# Substitutions in a minibinder against DNA helicase II

The target was bacterial DNA helicase II, possibly a single domain of it.

Target sequence: MSMKRTKQRGAGGSRDKDDGTDFWAKPTEPERSWDEQMDGKPDDAFVQYVLSQRYTKGQLVLHAKFGKGVVTDAEASRVEILFQDGKKKLGHGQA

Starting binder sequence: PLEFVRRFLRLAGDDLEFVRNNKYGLLMEAEMMARDPEDRERYYREAEKIVDEYIAELERRNG

In silico complex, binder last:
């Protein structure tokens, strides 16, 4: 068997992403796991989540039920927050 | 405080997951609106009943 297979093999070739939407205008920010995003964050970096407060993407929050999270998307009346058990949509700015 | 809860539920509509995710926050807000400590548990329980009945209805429609 030639150990120096000179080219790609079928194993990964199914997606050389040669034409994939390279320009793929998708946001370039990396999608890190919850564990990675919480690592090293001091407790005072987290603000308590309440429905009446407004939040922005990247903000660290502490939810009374779901625990520590980070805002991954923010709309006018809803935010998406990544918690340890997954992403959840919550309200914000409700007064 | 119960008007706040009902208004939120109208905004949520039939989005069951959104309602469920926000239940705890709604109950906490209703409880915090009580100026007298004697009313805190009552507001919490009334809000809980409203939200739970709303969820149960949505579950019937979605299930």
């Amino acid at each position: 068997m030639s150990m120096k297979r000179t080219k790609q093999r079928g194993a990964g070739g199914s997606r050389d992403k040669d034409d994939g939407t390279d320009f793929w205008a998708k946001p370039t920010e990396p999608e890190r796991s919850w564990d990675e995003q919480m690592d090293g964050k001091p407790d005072d970096a987290f603000v308590q989540y309440v429905l009446s407060q407004r939040y922005t993407k990247g903000q660290l929050v502490l939810h009374a039920k779901f625990g520590k999270g980070v805002v991954t998307d923010a709309e006018a009346s809803r935010v998406e927050i990544l918690f340890q058990d997954g992403k959840k949509k919550l309200g914000h700015g409700q007064a | 405080p119960l008007e706040f809860v009902r208004r939120f539920l109208r905004l949520a509509g039939d989005d069951l997951e959104f309602v469920r995710n926000n239940k705890y926050g709604l109950l906490m807000e209703a409880e915090m609106m009580a100026r007298d400590p004697e009313d805190r548990e009552r507001y919490y329980r009334e809000a809980e009943k409203i939200v739970d009945e709303y969820i149960a209805e949505l579950e019937r429609r979605n299930g």

Every structure and change in binding described here was a prediction, not a measurement.

## 1. G63Q

The G63Q design looked like an improvement in the prediction and replaced the starting binder as the reference. Neither glycine nor glutamine held a steady target contact from the binder's C-terminal loop. Binder Phe4 gained packing against target Ala95, but no direct contact explained the benefit.

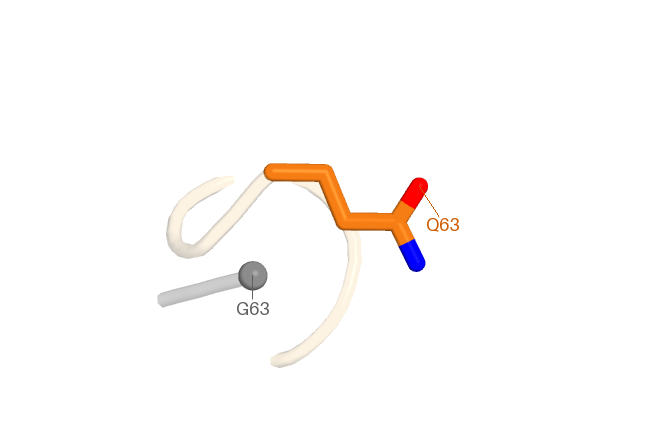
G63Q, with the old side chain gray and the new one orange; target residues, blue in the close-ups, are too distant to appear here. In every panel, a dashed line is a polar contact in that particular model; the text goes by what most predictions agree on, which may be fewer bonds.

## 2. F18L and L26A

With the reference as the baseline, F18L with L26A sharply lowered predicted affinity. In binder helix 2, Phe18 had lain against target Arg78, Lys89, Leu90 and Gly91, and leucine no longer reached Gly91. Binder Ala26 only grazed target Leu51, which Leu26 had covered.

The binder gained a salt bridge from Asp15 to target Lys89 and a hydrogen bond from Asn22 to target Tyr49. Lost nonpolar packing probably outweighed these, though neither substitution could be blamed individually.

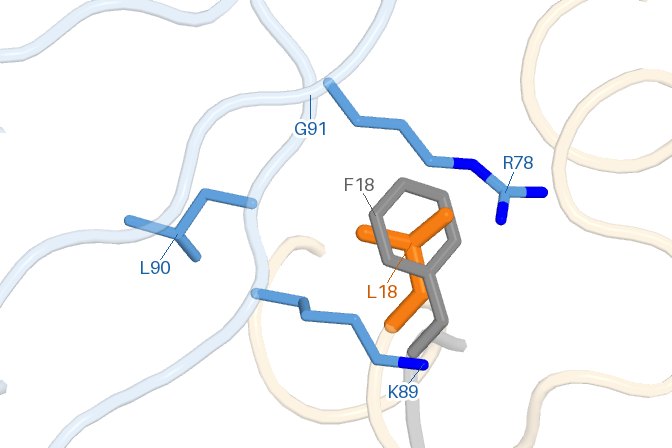
F18L beside target Arg78, Lys89, Leu90 and Gly91.

## 3. N21E

Checked in silico, N21E looked like a major downgrade. Asn21, in binder helix 2, had rested against target Lys88 and hydrogen-bonded to the backbone of target Lys89. Glutamate kept the packing but exchanged the hydrogen bond for a salt bridge with Lys88. The longer side chain may have fitted poorly beside this target strand despite its complementary charge.

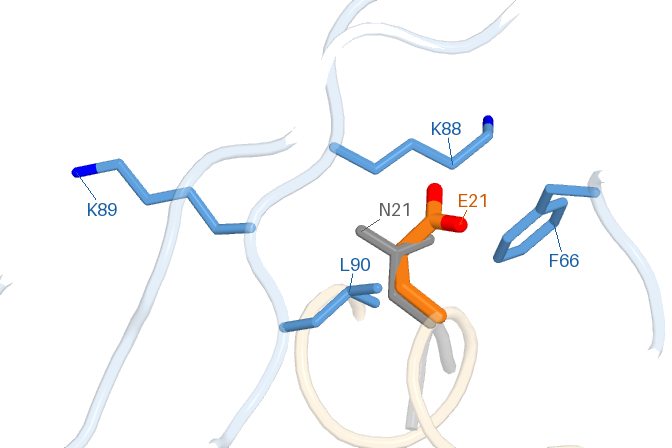
N21E beside target Phe66, Lys88, Lys89 and Leu90.

## 4. F8T

The modelled interface after F8T was plausibly far less stable. Phe8, in binder helix 1, had spanned target Leu51 and Gln94, whereas threonine merely brushed Gln94. A small polar side chain apparently could not replace the ring between these two loop residues.

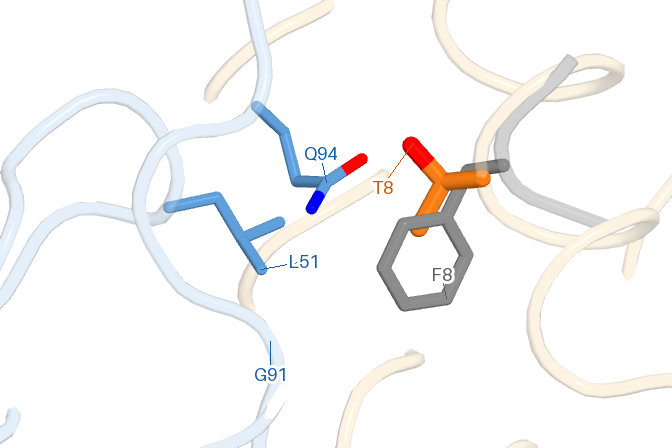
F8T beside target Leu51, Gly91 and Gln94.

## 5. Y24L and K49R

The design combining Y24L and K49R looked like a step forward in predicted binding and became the reference, retaining G63Q. In binder helix 2, Tyr24 had packed against target Ala64, and leucine engaged both Ala64 and Lys65. Binder Met28 also settled against Ala64, while binder Asn21 lost its hydrogen bond to target Lys89.

Position 49, in binder helix 3, had no lasting target contact as either lysine or arginine. Better nonpolar packing on the target loop was therefore a reasonable explanation, but neither substitution was tested alone.

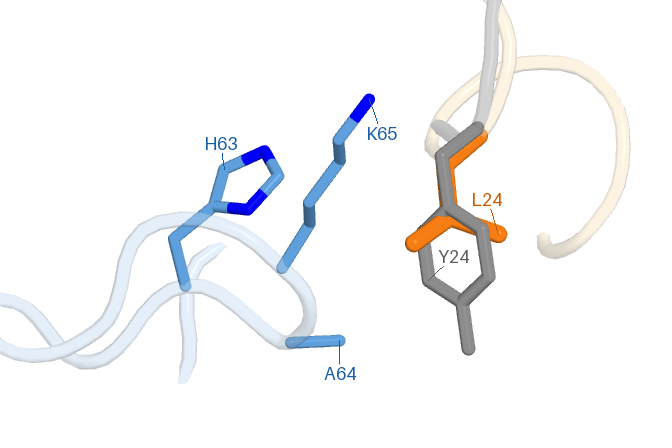
Y24L beside target His63, Ala64 and Lys65.

## 6. F4Y

Against the new reference, F4Y kept predicted affinity near baseline and was not carried forward. Both rings packed from binder helix 1 against target Gln94 and Ala95, and tyrosine added a hydrogen bond to the Gln94 backbone. That bond may only have repaid the cost of taking the hydroxyl out of water.

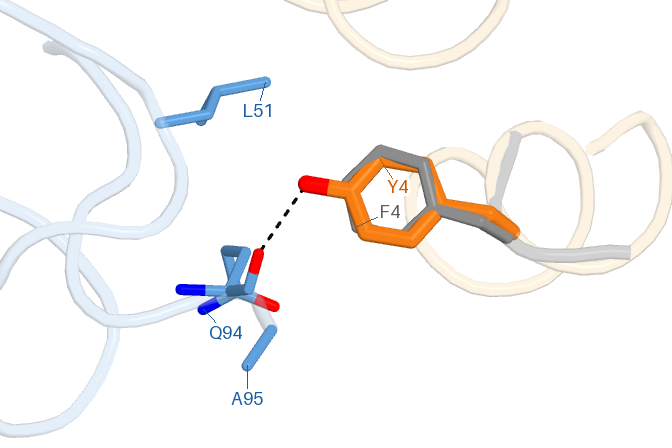
F4Y beside target Leu51, Gln94 and Ala95.

## 7. F18A

In silico, F18A looked like a severe downgrade. Binder Phe18 had covered target Arg78, Lys89 and Leu90, but the alanine design could not be placed reliably on the target. A methyl group presumably offered too little surface to these strand residues.

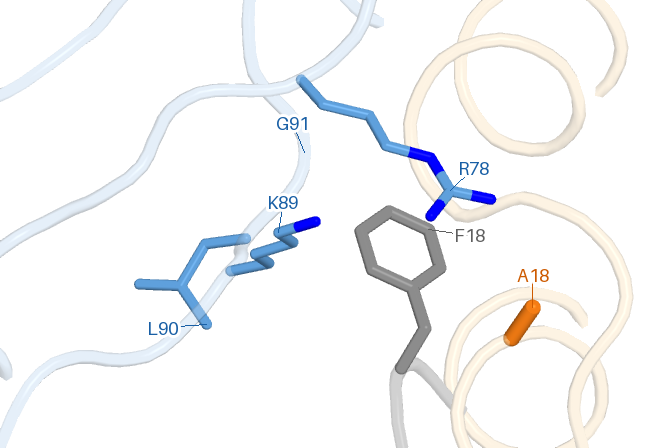
F18A laid onto the reference pose, with target Arg78, Lys89, Leu90 and Gly91.

## 8. L11V and L26F

After L11V and L26F, the interface was predicted to be much less stable. Leu11, in binder helix 1, had skimmed target Ser77, Arg78 and Gln94, and valine made a backbone hydrogen bond to Arg78. Binder Phe26 met target Leu51 as leucine had, while binder Phe4 lost its packing on target Ala95. The larger ring, or valine's weaker preference for helices, might have shifted the fit, but the contacts did not settle the cause.

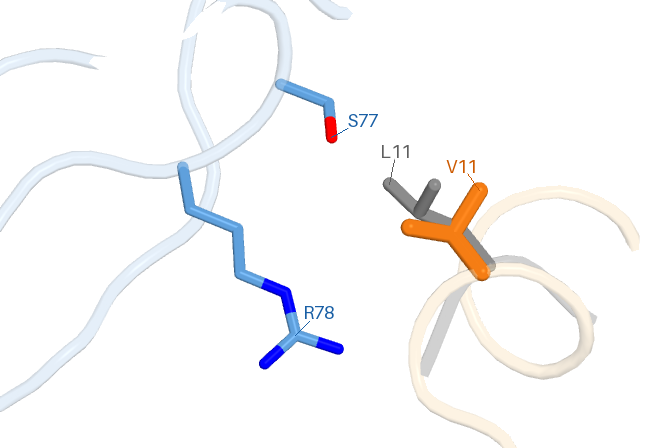
L11V beside target Ser77 and Arg78, with the old binder laid onto the new pose.

## 9. D15E

The D15E design looked like a long step backward in the prediction. Asp15, in a binder loop, had formed a salt bridge with target Arg78, and with glutamate no dependable binding arrangement emerged. Because the charge was unchanged, the result suggested that even one extra methylene group disturbed the local geometry.

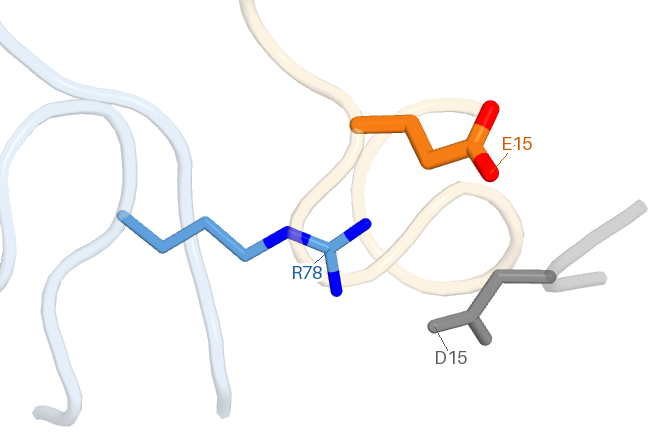
D15E laid onto the reference pose, with target Arg78.

## 10. F8L and F18W

Relative to the reference, F8L with F18W greatly lowered computed affinity. Binder Phe8 had packed against target Leu51 and Gln94, and binder Phe18 against target Arg78, Lys89 and Leu90. The new design's position was too uncertain to assign contacts. Shrinking the first side chain, enlarging the second, or both could have spoiled the fit.

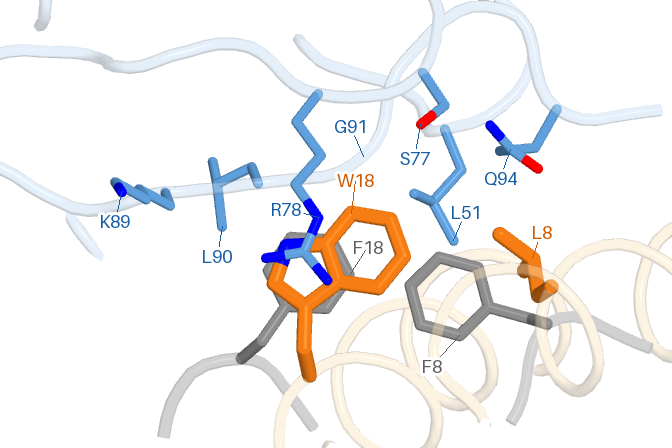
F8L and F18W laid onto the reference pose, with target residues including Leu51, Arg78, Lys89, Leu90 and Gln94.

## 11. F8I

Assessed computationally, F8I looked like a downgrade. Binder Ile8 kept the packing on target Gln94 but lost the ring's contact with target Leu51. The penalty was milder than threonine's had been against the earlier reference, suggesting that nonpolar character helped but that phenylalanine's reach also mattered.

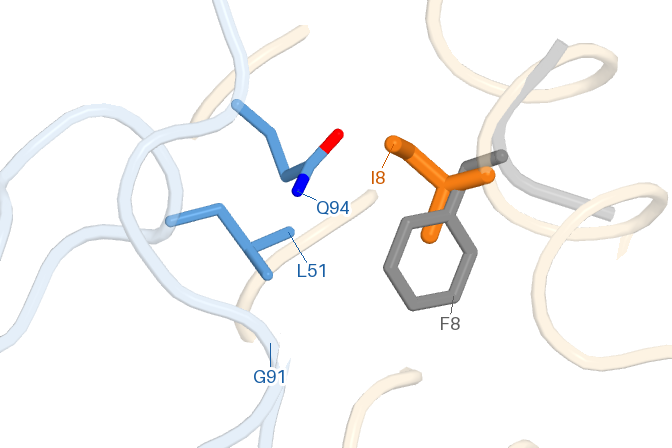
F8I beside target Leu51, Gly91 and Gln94.

## 12. D15S

The interface after D15S was expected to be far less stable. Binder Ser15 lacked the charge that had paired aspartate with target Arg78, and the model gave no trustworthy placement. Together with D15E, this suggested that the position depended on both charge and length.

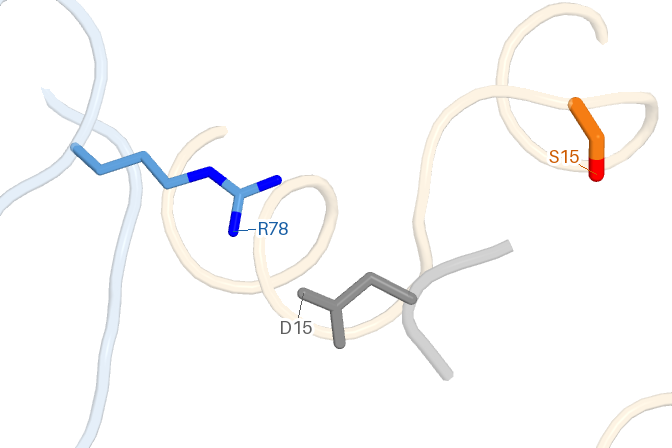
D15S laid onto the reference pose, with target Arg78.

## 13. N21W and E29T

The design carrying N21W and E29T looked like a large setback in predicted binding. In binder helix 2, Asn21 had rested on target Lys88, while Glu29 had packed against target Leu51 and hydrogen-bonded to both the backbone and side chain of target Ser52. No reliable complex emerged after the substitutions. Tryptophan may have been too bulky or threonine too short, but their effects could not be separated.

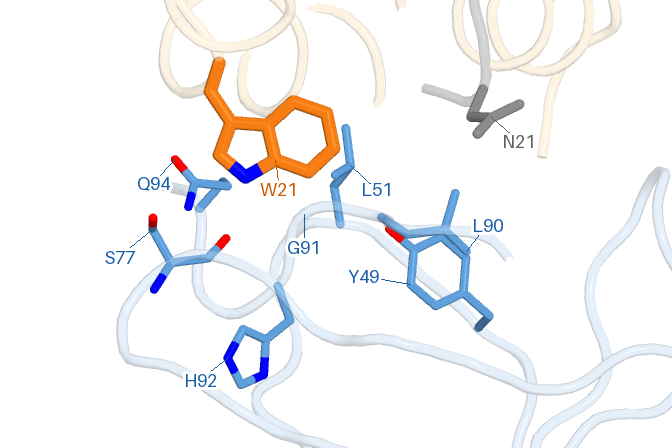
N21W laid onto the reference pose, with target residues including Tyr49, Leu51, Leu90 and Gly91.

## 14. L11E and N21D

Compared with the reference, L11E with N21D left predicted affinity about level, and the pair was not retained. Binder Glu11, like leucine, made only glancing contact with target Arg78 and Gln94, and it no longer brushed Ser77. At binder position 21, packing moved from target Lys88 to target Phe66.

Binder Asn22 gained a hydrogen bond to the backbone of target Lys89, while binder Glu29 lost its packing on target Leu51. These gains and losses may have cancelled.

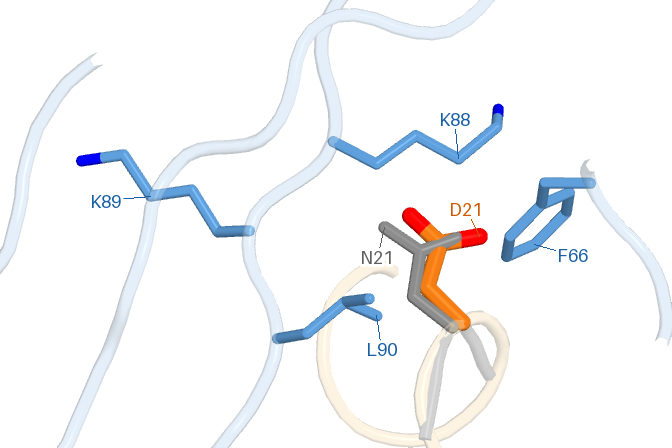
N21D beside target Phe66, Lys88, Lys89 and Leu90.

## 15. D15L and L26Q

Checked in silico, D15L with L26Q looked like a steep downgrade. The first substitution removed the binder's charged partner for target Arg78, and the second put a polar amide where binder Leu26 had met target Leu51. The resulting complex was too uncertain to interpret. Earlier results at position 15 suggested that losing aspartate could have sufficed, so the effect of L26Q remained unknown.

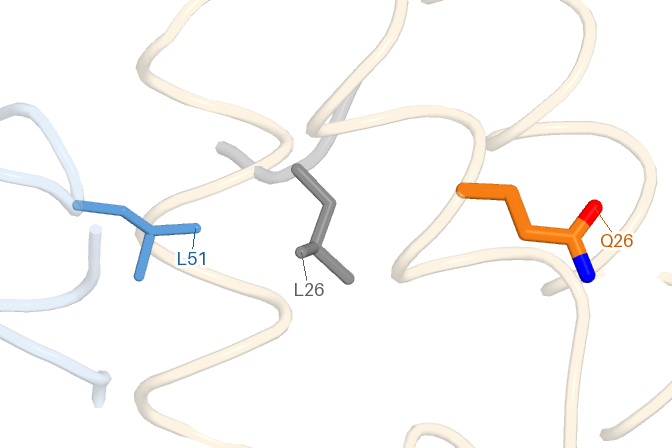
L26Q laid onto the reference pose, with target Leu51.

## 16. N21D

The modelled interface after N21D alone was plausibly as stable as before, and the reference was kept. Where binder Asn21 had packed against target Lys88, aspartate lightly touched target Phe66, Lys88, Lys89 and Leu90. Binder Asn22 again gained a hydrogen bond to the Lys89 backbone. Tolerance of aspartate suggested that length, more than charge, had counted against N21E, although that design had a different reference.

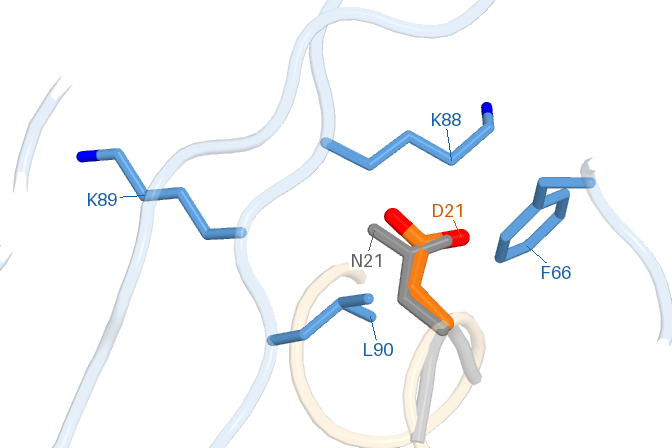
N21D as a single substitution, beside target Phe66, Lys88, Lys89 and Leu90.

## The best design and the target's preferences

Design 5, carrying Y24L, K49R and G63Q, ranked best overall. It was predicted to bind far better than the starting binder, and its interface was modelled with confidence.

Final binder sequence: PLEFVRRFLRLAGDDLEFVRNNKLGLLMEAEMMARDPEDRERYYREAERIVDEYIAELERRNQ

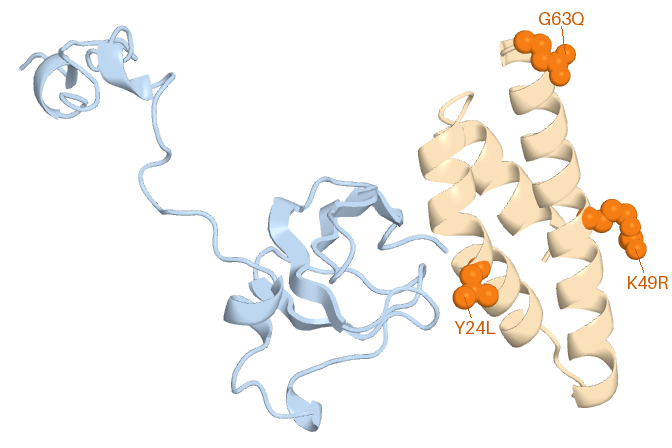
The final complex, with the target pale blue, the binder pale orange and the Y24L, K49R and G63Q side chains as orange spheres.

The predictions most clearly favored three binder residues: phenylalanine at position 8 to span target Leu51 and Gln94, phenylalanine at 18 to cover target Arg78, Lys89 and Leu90, and the short acidic Asp15 to pair with Arg78.

Around these, the favored binder placed nonpolar Leu24 and Met28 against target Ala64, and Leu26 against target Leu51, although none was varied alone. Its Arg7, Asn22 and Glu29 hydrogen-bonded to target Ala95, Gly91 and Ser52, respectively. Binder position 4 accepted phenylalanine or tyrosine, and position 21 suited a short asparagine or aspartate.

The predictions argued against shrinking Phe8 or Phe18, replacing Asp15 even with glutamate, or lengthening residue 21. They also favored preserving close nonpolar packing over trading it for extra polar contacts.